Engineer: The site on this STAS/SEC14 domain-containing protein from Pontiella mixes acidic, hydrophobic and other polar side chains. How does a minibinder cover the oily parts without leaving charged groups buried and unpaired?

The target is: MPVFKYRLVFEDRGFYLYAHLTGEDSFAASLSYWNEIADKVRELDYRKVLVHEDLMGETDEAEIFDIMMDILPSSTGIQVAFFDENQTNAEINEFGHLIATNRGADIRIFQSLDDARNWIEQTD

The starting binder is: KRLPLKELVEHIFESIKGDADKAISLVDNGSGEAEKESDAALASIPASEKDIIQIIKARKAEQ

Modelled complex:
């Protein structure tokens, strides 16, 4: 039985993973779904993921810091395009982005799904 | 959700087992003499944790 009230749906895009999150977020949910995403990317032997969040709920900066510190080791070698439908999350997402990029993560935040898709679909 | 800067700094330093009391003084001081103590506290932060400095500076610039 799921402990969380989020829905995570994966779509294999051929050389990158698409991950779509809907429902309710929380500190524990974030730890769970970021680890699920990392596991799936590695299962497919991919190096790229487009994370599309459409979640409700609030997290504070302390929770974001703890989430980032927990998940960053598993992000090694994965390029992340990130888009969040909820504009009220912009500040907290930029805070998490600052922590992640200062510690070497390859993540970019986009203002639209199309921009995120265009970037992650670029060939090397 | 944003936290008061003092709470955020305390949390971060507790998590990395740093000197939270010195880090909090960076938030609370506002004069030029306190600036010298702030510089010393900032210099004590390990290189691997320099994002903390960026956070403090960004929040102070908003004041």
């Amino acid at each position: 039985m799921p402990v969380f009230k989020y829905r995570l749906v994966f779509e294999d895009r051929g050389f990158y993973l698409y991950a779509h999150l809907t429902g309710e977020d929380s500190f524990a949910a974030s730890l769970s779904y970021w680890n699920e995403i990392a596991d799936k990317v590695r299962e497919l032997d991919y190096r790229k993921v487009l994370v599309h969040e459409d979640l409700m709920g609030e997290t504070d900066e302390a929770e974001i810091f703890d989430i980032m510190m927990d998940i960053l080791p598993s992000s090694t070698g994965i390029q992340v395009a990130f888009f969040d439908e909820n504009q009220t999350n912009a500040e907290i997402n930029e805070f998490g982005h600052l922590i992640a990029t200062n510690r070497g993560a390859d993540i970019r935040i986009f203002q639209s799904l199309d921009d995120a898709r265009n970037w992650i679909e670029q060939t090397d | 959700k944003r936290l008061p800067l003092k709470e955020l700094v305390e949390h971060i330093f507790e998590s990395i087992k740093g000197d939270a009391d010195k880090a909090i003084s960076l938030v609370d001081n506002g004069s030029g003499e306190a600036e010298k103590e702030s510089d010393a506290a900032l210099a004590s932060i390990p290189a691997s944790e320099k994002d903390i400095i960026q956070i403090i500076k960004a929040r102070k610039a908003e004041q």

Analyst: All structures and binding outcomes here come from a prediction model, and none from an assay. At the outset, the model cannot place the binder on the target with confidence.

Engineer: The first step combines Lys1Ala and Leu3Gln in the binder's opening loop with Arg59Asn in helix 2. What happens?

Analyst: The result is a poorer predicted binder. It gives up positive charge and a hydrophobic side chain, but neither version has a reliable placement, so contacts cannot explain the decline. The start remains the working design.

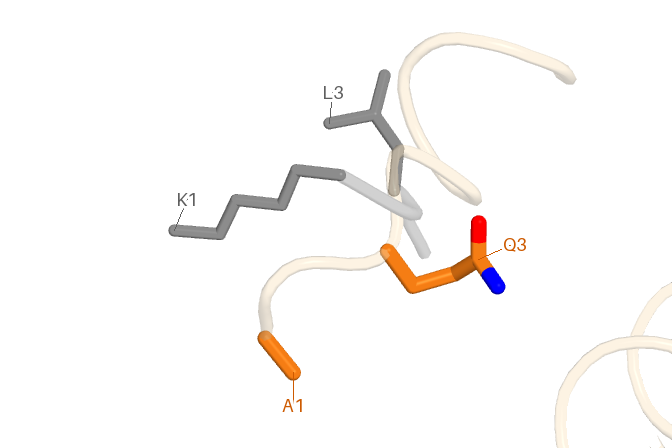
Lys1Ala and Leu3Gln, with the old binder laid onto the new pose; close-ups show old side chains in gray, new ones in orange and any nearby target residues in blue. Dashes in these pictures mark polar contacts in a single prediction; the text goes by what most predictions agree on, which may be fewer bonds.

Engineer: What about Leu8His and His11Leu in helix 1, with Gln54Thr in helix 2?

Analyst: Binding is less likely, by the model. Leucine and histidine trade places and a polar side chain shortens, but the placement stays too uncertain to assign a cause. None is kept.

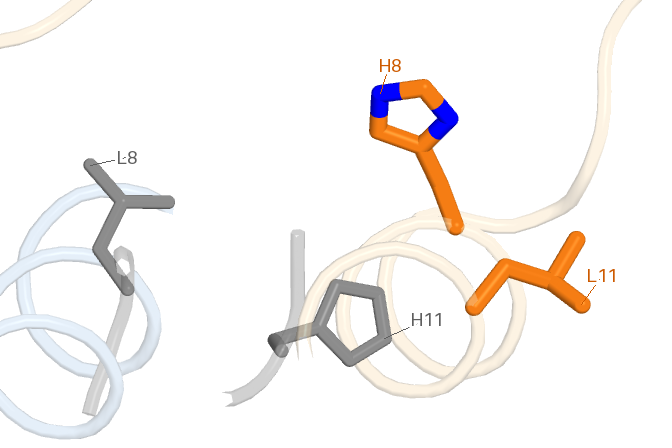
His11Leu and Leu8His, with the old binder laid onto the new pose.

Engineer: And Leu8Ile alone?

Analyst: The modelled interaction gets weaker, so Leu8 stays. Isoleucine branches nearer the backbone and generally suits helices less well, though without a dependable pose that is only a possible reason.

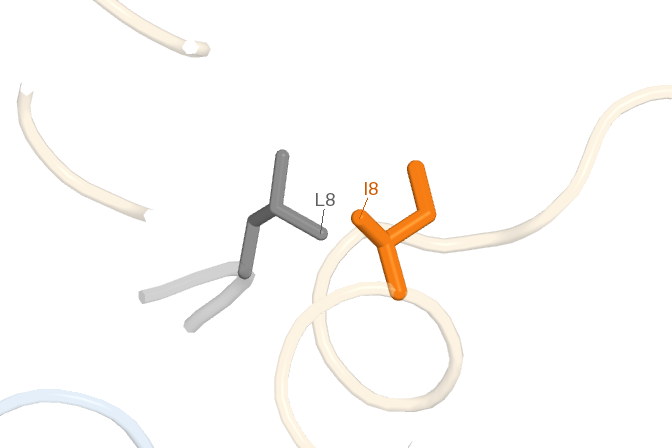
Leu8Ile, with the old binder superimposed on the new pose.

Engineer: Next come Asp21Glu in helix 1, and Lys50Thr and Ile52Leu in helix 2.

Analyst: This is a far better predicted binder, and it becomes the working design. The model now settles on a pose, with binder Thr50 resting against target Asn102. Binder Glu21 and Leu52 make no consistent contact with the target. Removing the lysine may ease repulsion from target Arg103, next to Asn102, while glutamate and leucine may favor the helices. The replacements arrive together, so none can take the credit alone.

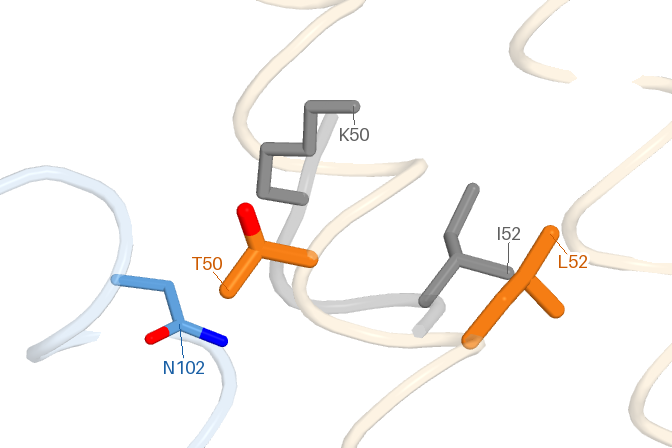
Lys50Thr and Ile52Leu, with target Asn102.

Engineer: From there, what do Lys1Arg, Leu3Met and Leu8Val do?

Analyst: They make the modelled interaction much weaker, and are dropped. Binder Lys1 forms backbone-to-backbone hydrogen bonds with target Thr59 and Glu61 and lies against Asp60; arginine instead forms a salt bridge with target Glu58. Binder Leu3 covers target Asp60, Glu61 and Ala62, with a backbone hydrogen bond to Glu61, whereas methionine only leans on Glu61. Binder Leu8 touches target Glu61 and Phe95, but the shorter valine reaches only Phe95. The pose shifts, and the new salt bridge apparently cannot make up for the losses.

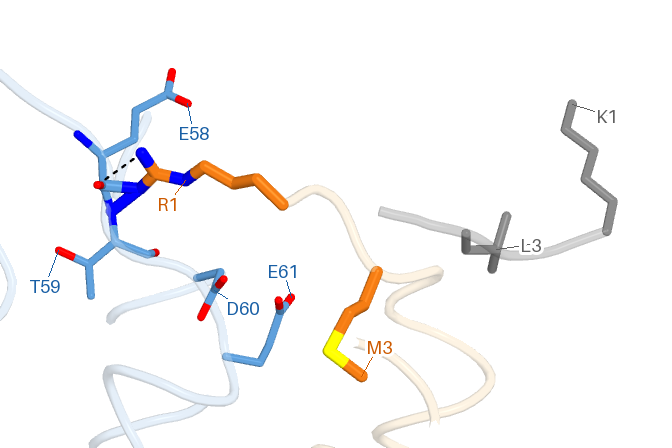
Lys1Arg and Leu3Met beside target Glu58, Thr59, Asp60 and Glu61, with the old binder laid onto the new pose.

Engineer: How does Phe13Leu in helix 1 fare?

Analyst: The design is more likely to bind, by the model, and Leu13 is carried forward. Neither residue keeps contact with the target, so the interface offers no explanation. Leucine might fit better within the binder's own fold.

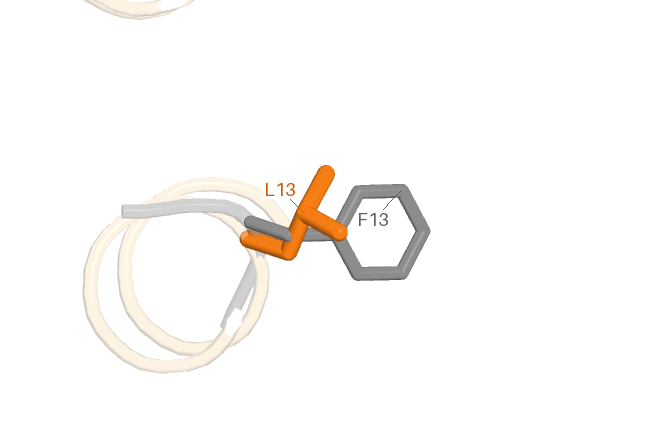
Phe13Leu in the binder.

Engineer: Suppose Arg2Ser and Leu3Phe in the loop accompany Arg59Leu in helix 2.

Analyst: Predicted binding falls sharply, and the working design stands. Binder Arg2 rests on target Glu61 and binder Arg59 forms a salt bridge with it; serine and leucine lose those contacts. Phenylalanine still meets target Asp60 and Ala62, but loses Leu3's packing and backbone hydrogen bond with Glu61. Binder Lys1 also loses its hold on target Thr59 through Glu61. Stripping partners from that glutamate is a plausible cause, though no single replacement is isolated.

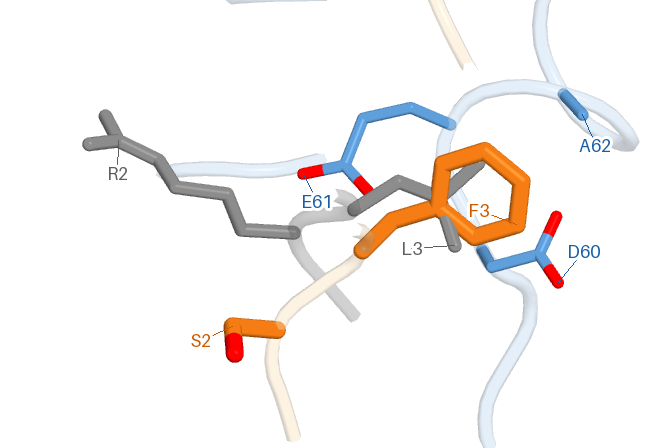
Leu3Phe and Arg2Ser, with target Asp60, Glu61 and Ala62.

Engineer: What about Arg2His by itself?

Analyst: It gives a far poorer predicted binder, so Arg2 stays. Arginine lies against target Glu61, while histidine only grazes it. Histidine is shorter and mostly uncharged at neutral pH, which suggests that reach, positive charge or both matter beside this acidic stretch.

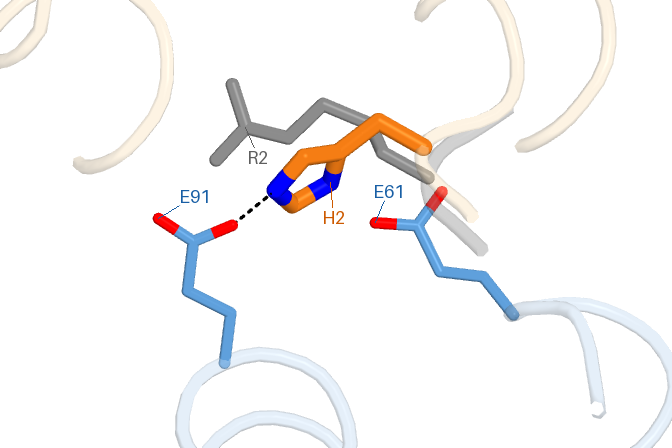
Arg2His, with target Glu61 and Glu91.

Engineer: And Glu49Ile in helix 2?

Analyst: The prediction is essentially unchanged. Neither side chain engages the target consistently, which may be why trading a charge for a hydrophobic group matters so little. The working design keeps Glu49.

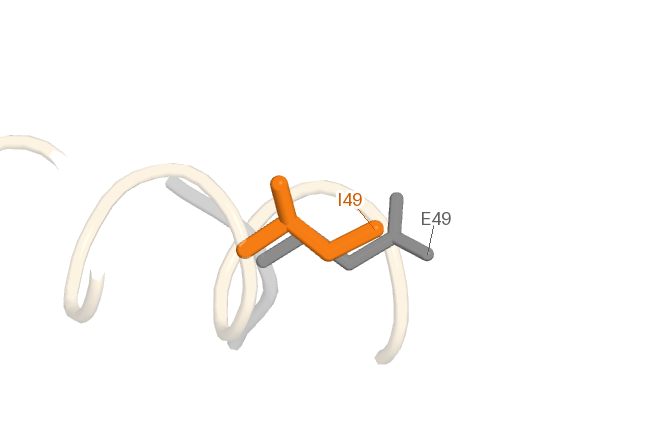
Glu49Ile in the binder.

Engineer: Back in the loop, what does Leu3Ile do?

Analyst: The modelled interaction holds level, and Leu3 is retained. Isoleucine covers the same target residues, Asp60, Glu61 and Ala62, and preserves the backbone hydrogen bond to Glu61. This position seems to tolerate a change in branching.

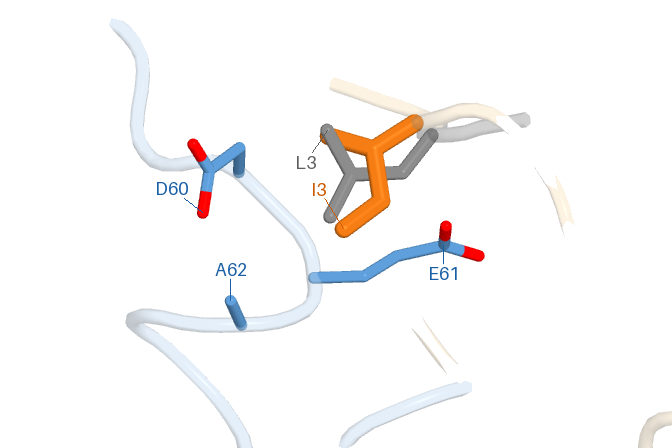
Leu3Ile, with target Asp60, Glu61 and Ala62.

Engineer: The next step is Pro46Ala in helix 2.

Analyst: The modelled interaction gets stronger, and Ala46 joins the working design. Neither residue has a lasting target contact, so any explanation is indirect. Alanine favors helices and restores the backbone amide hydrogen that proline lacks, which might help position the adjoining binder segment that faces target Arg103.

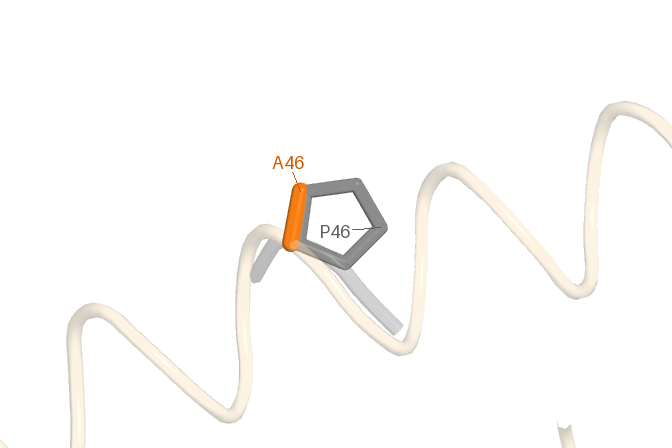
Pro46Ala in the binder.

Engineer: What happens with Lys1Arg on its own?

Analyst: It is about as likely to bind, by the model, and Lys1 stays. This time arginine keeps the backbone hydrogen bonds to target Thr59 and Glu61, along with the contact with Asp60. Either long, positive residue can apparently support that backbone pairing.

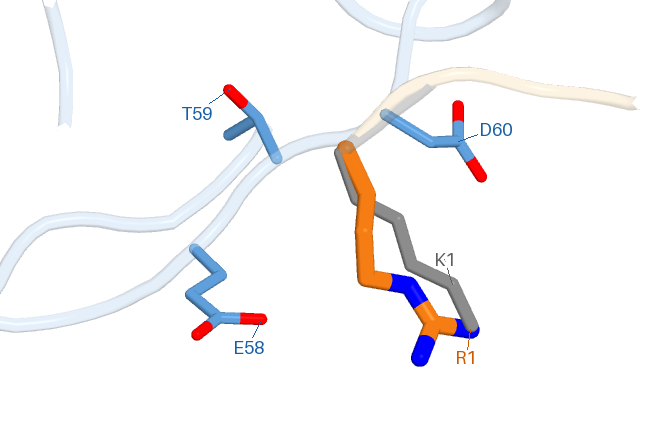
Lys1Arg, with target Glu58, Thr59 and Asp60.

Engineer: And Leu8Arg in helix 1?

Analyst: By the model, binding becomes far less likely, so Leu8 remains. Arginine still touches target Glu61 but loses leucine's contact with Phe95. Elsewhere, binder Arg2 gains a salt bridge to target Glu61 and a contact with Glu91, and binder Gln54 meets target Leu98. However, target Glu61 loses its backbone bond to binder Lys1 and its salt bridge to binder Arg59, and binder His11 no longer rests on target Asp66. A charge probably fits poorly where leucine covers an aromatic ring, unsettling the surrounding contacts.

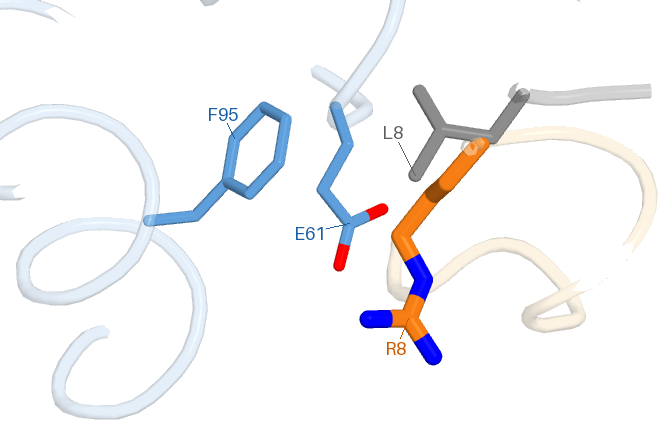
Leu8Arg, with target Glu61 and Phe95.

Engineer: How about Leu3Met alone?

Analyst: It is an equally good predicted binder, more or less, and is not adopted. Methionine reproduces leucine's contacts with target Asp60, Glu61 and Ala62, including the backbone hydrogen bond, although binder His11 slips off target Phe65. Since Lys1Arg and Leu3Met each change little alone, their earlier decline with Leu8Val points toward the valine or the combination. That remains an inference, as the working design has also changed since then.

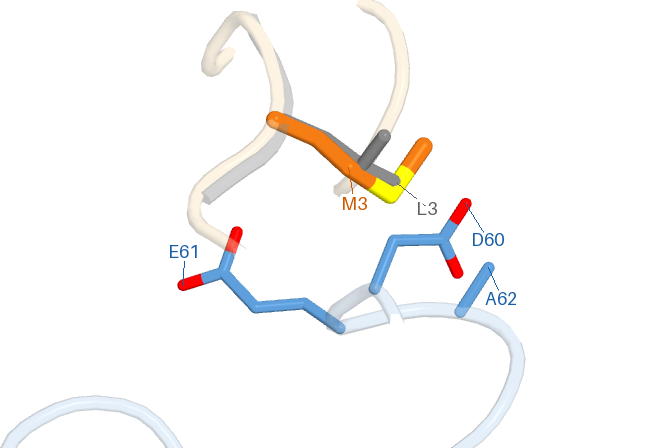
Leu3Met, with target Asp60, Glu61 and Ala62.

Engineer: What follows from Arg2Tyr and Leu3Pro in the loop, plus Asp51Asn in helix 2?

Analyst: The modelled interaction gets much weaker, and all are discarded. Tyrosine keeps contact with target Glu61 and adds Ile92, but proline touches only Asp60 and loses the backbone bond to Glu61, consistent with its lack of an amide hydrogen. Binder Lys1 lets go of target Thr59 through Glu61.

In helix 2, binder Asp51 lies against target Leu98 and Ile99, hydrogen bonds to Asn102 and forms a salt bridge with Arg103. Neutral asparagine touches Ile99 and Asn102 and offers Arg103 only a hydrogen bond. New contacts from binder Leu8 to target Ala62 and binder Gln54 to target Leu98 evidently do not compensate. The damage could come from the loop, the lost charge pair or both.

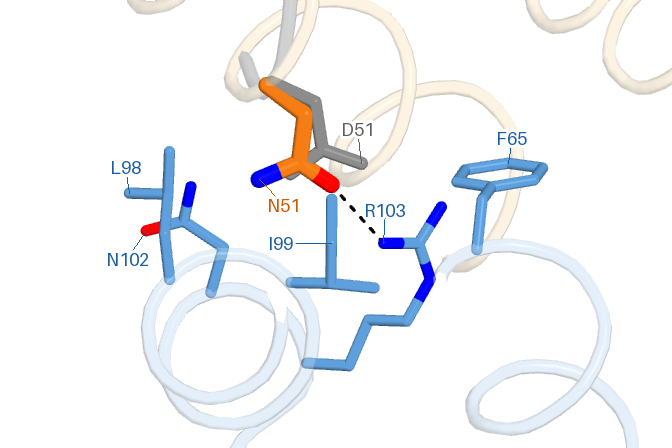
Asp51Asn, with target Phe65, Leu98, Ile99, Asn102 and Arg103.

Engineer: And Ser48Ala in helix 2?

Analyst: Predicted binding hardly moves, and Ser48 stays. Serine hydrogen bonds to target Arg103, which alanine merely brushes. Binder Lys1 trades its contact with target Asp60 for Glu58, and binder His11 stops resting on target Asp66. The serine's bond seems dispensable, perhaps because binder Asp51 still pairs with Arg103.

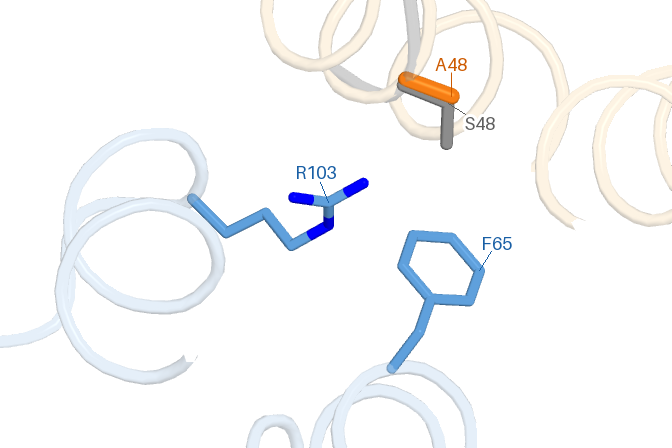
Ser48Ala, with target Phe65 and Arg103.

Engineer: Which design comes out best overall?

Analyst: The one carrying Asp21Glu, Lys50Thr, Ile52Leu, Phe13Leu and Pro46Ala. It is a far better predicted binder than the start, with a confidently modelled interface.

Its sequence is: KRLPLKELVEHILESIKGDAEKAISLVDNGSGEAEKESDAALASIAASETDLIQIIKARKAEQ

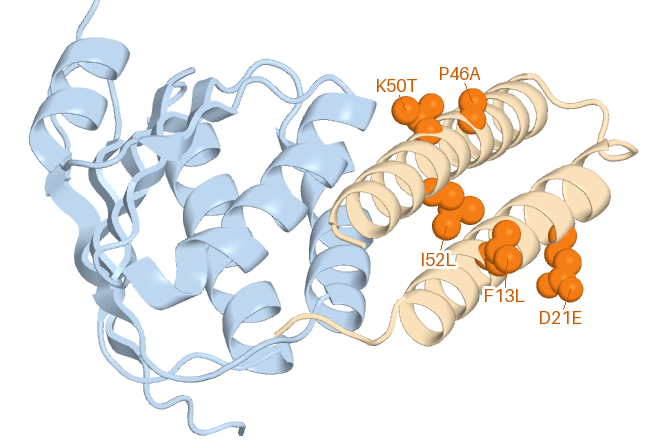
The final complex, with the target pale blue, the binder pale orange and side chains that differ from the start as orange spheres.

Engineer: So what does this target want from a binder?

Analyst: The predictions favor surrounding target Glu61 with backbone hydrogen bonds from binder positions 1 and 3, an arginine at 2 and a salt bridge from Arg59. Position 1 accepts lysine or arginine, and position 3 leucine, isoleucine or methionine.

At the target's aromatic patch they favor mostly hydrophobic cover: binder Leu8 and Ile55 on target Phe95, and binder Ile12, with His11 and Ser15, on target Phe65. His11 also hydrogen bonds to target Asp66 and the backbone of Ala62. Along helix 2, the binder's acidic Asp51 pairs with target Arg103, while binder Thr50 and Gln54 meet target Asn102. Several of these preferences rest on the modelled structure or on grouped replacements alone. Away from the interface, Leu13 and Ala46 each improve the prediction.

The predictions argue against histidine at binder position 2 and arginine at 8, and against combinations that loosen the loop's backbone pairing or remove the charged partners of target Glu61 and Arg103, even when new contacts appear elsewhere.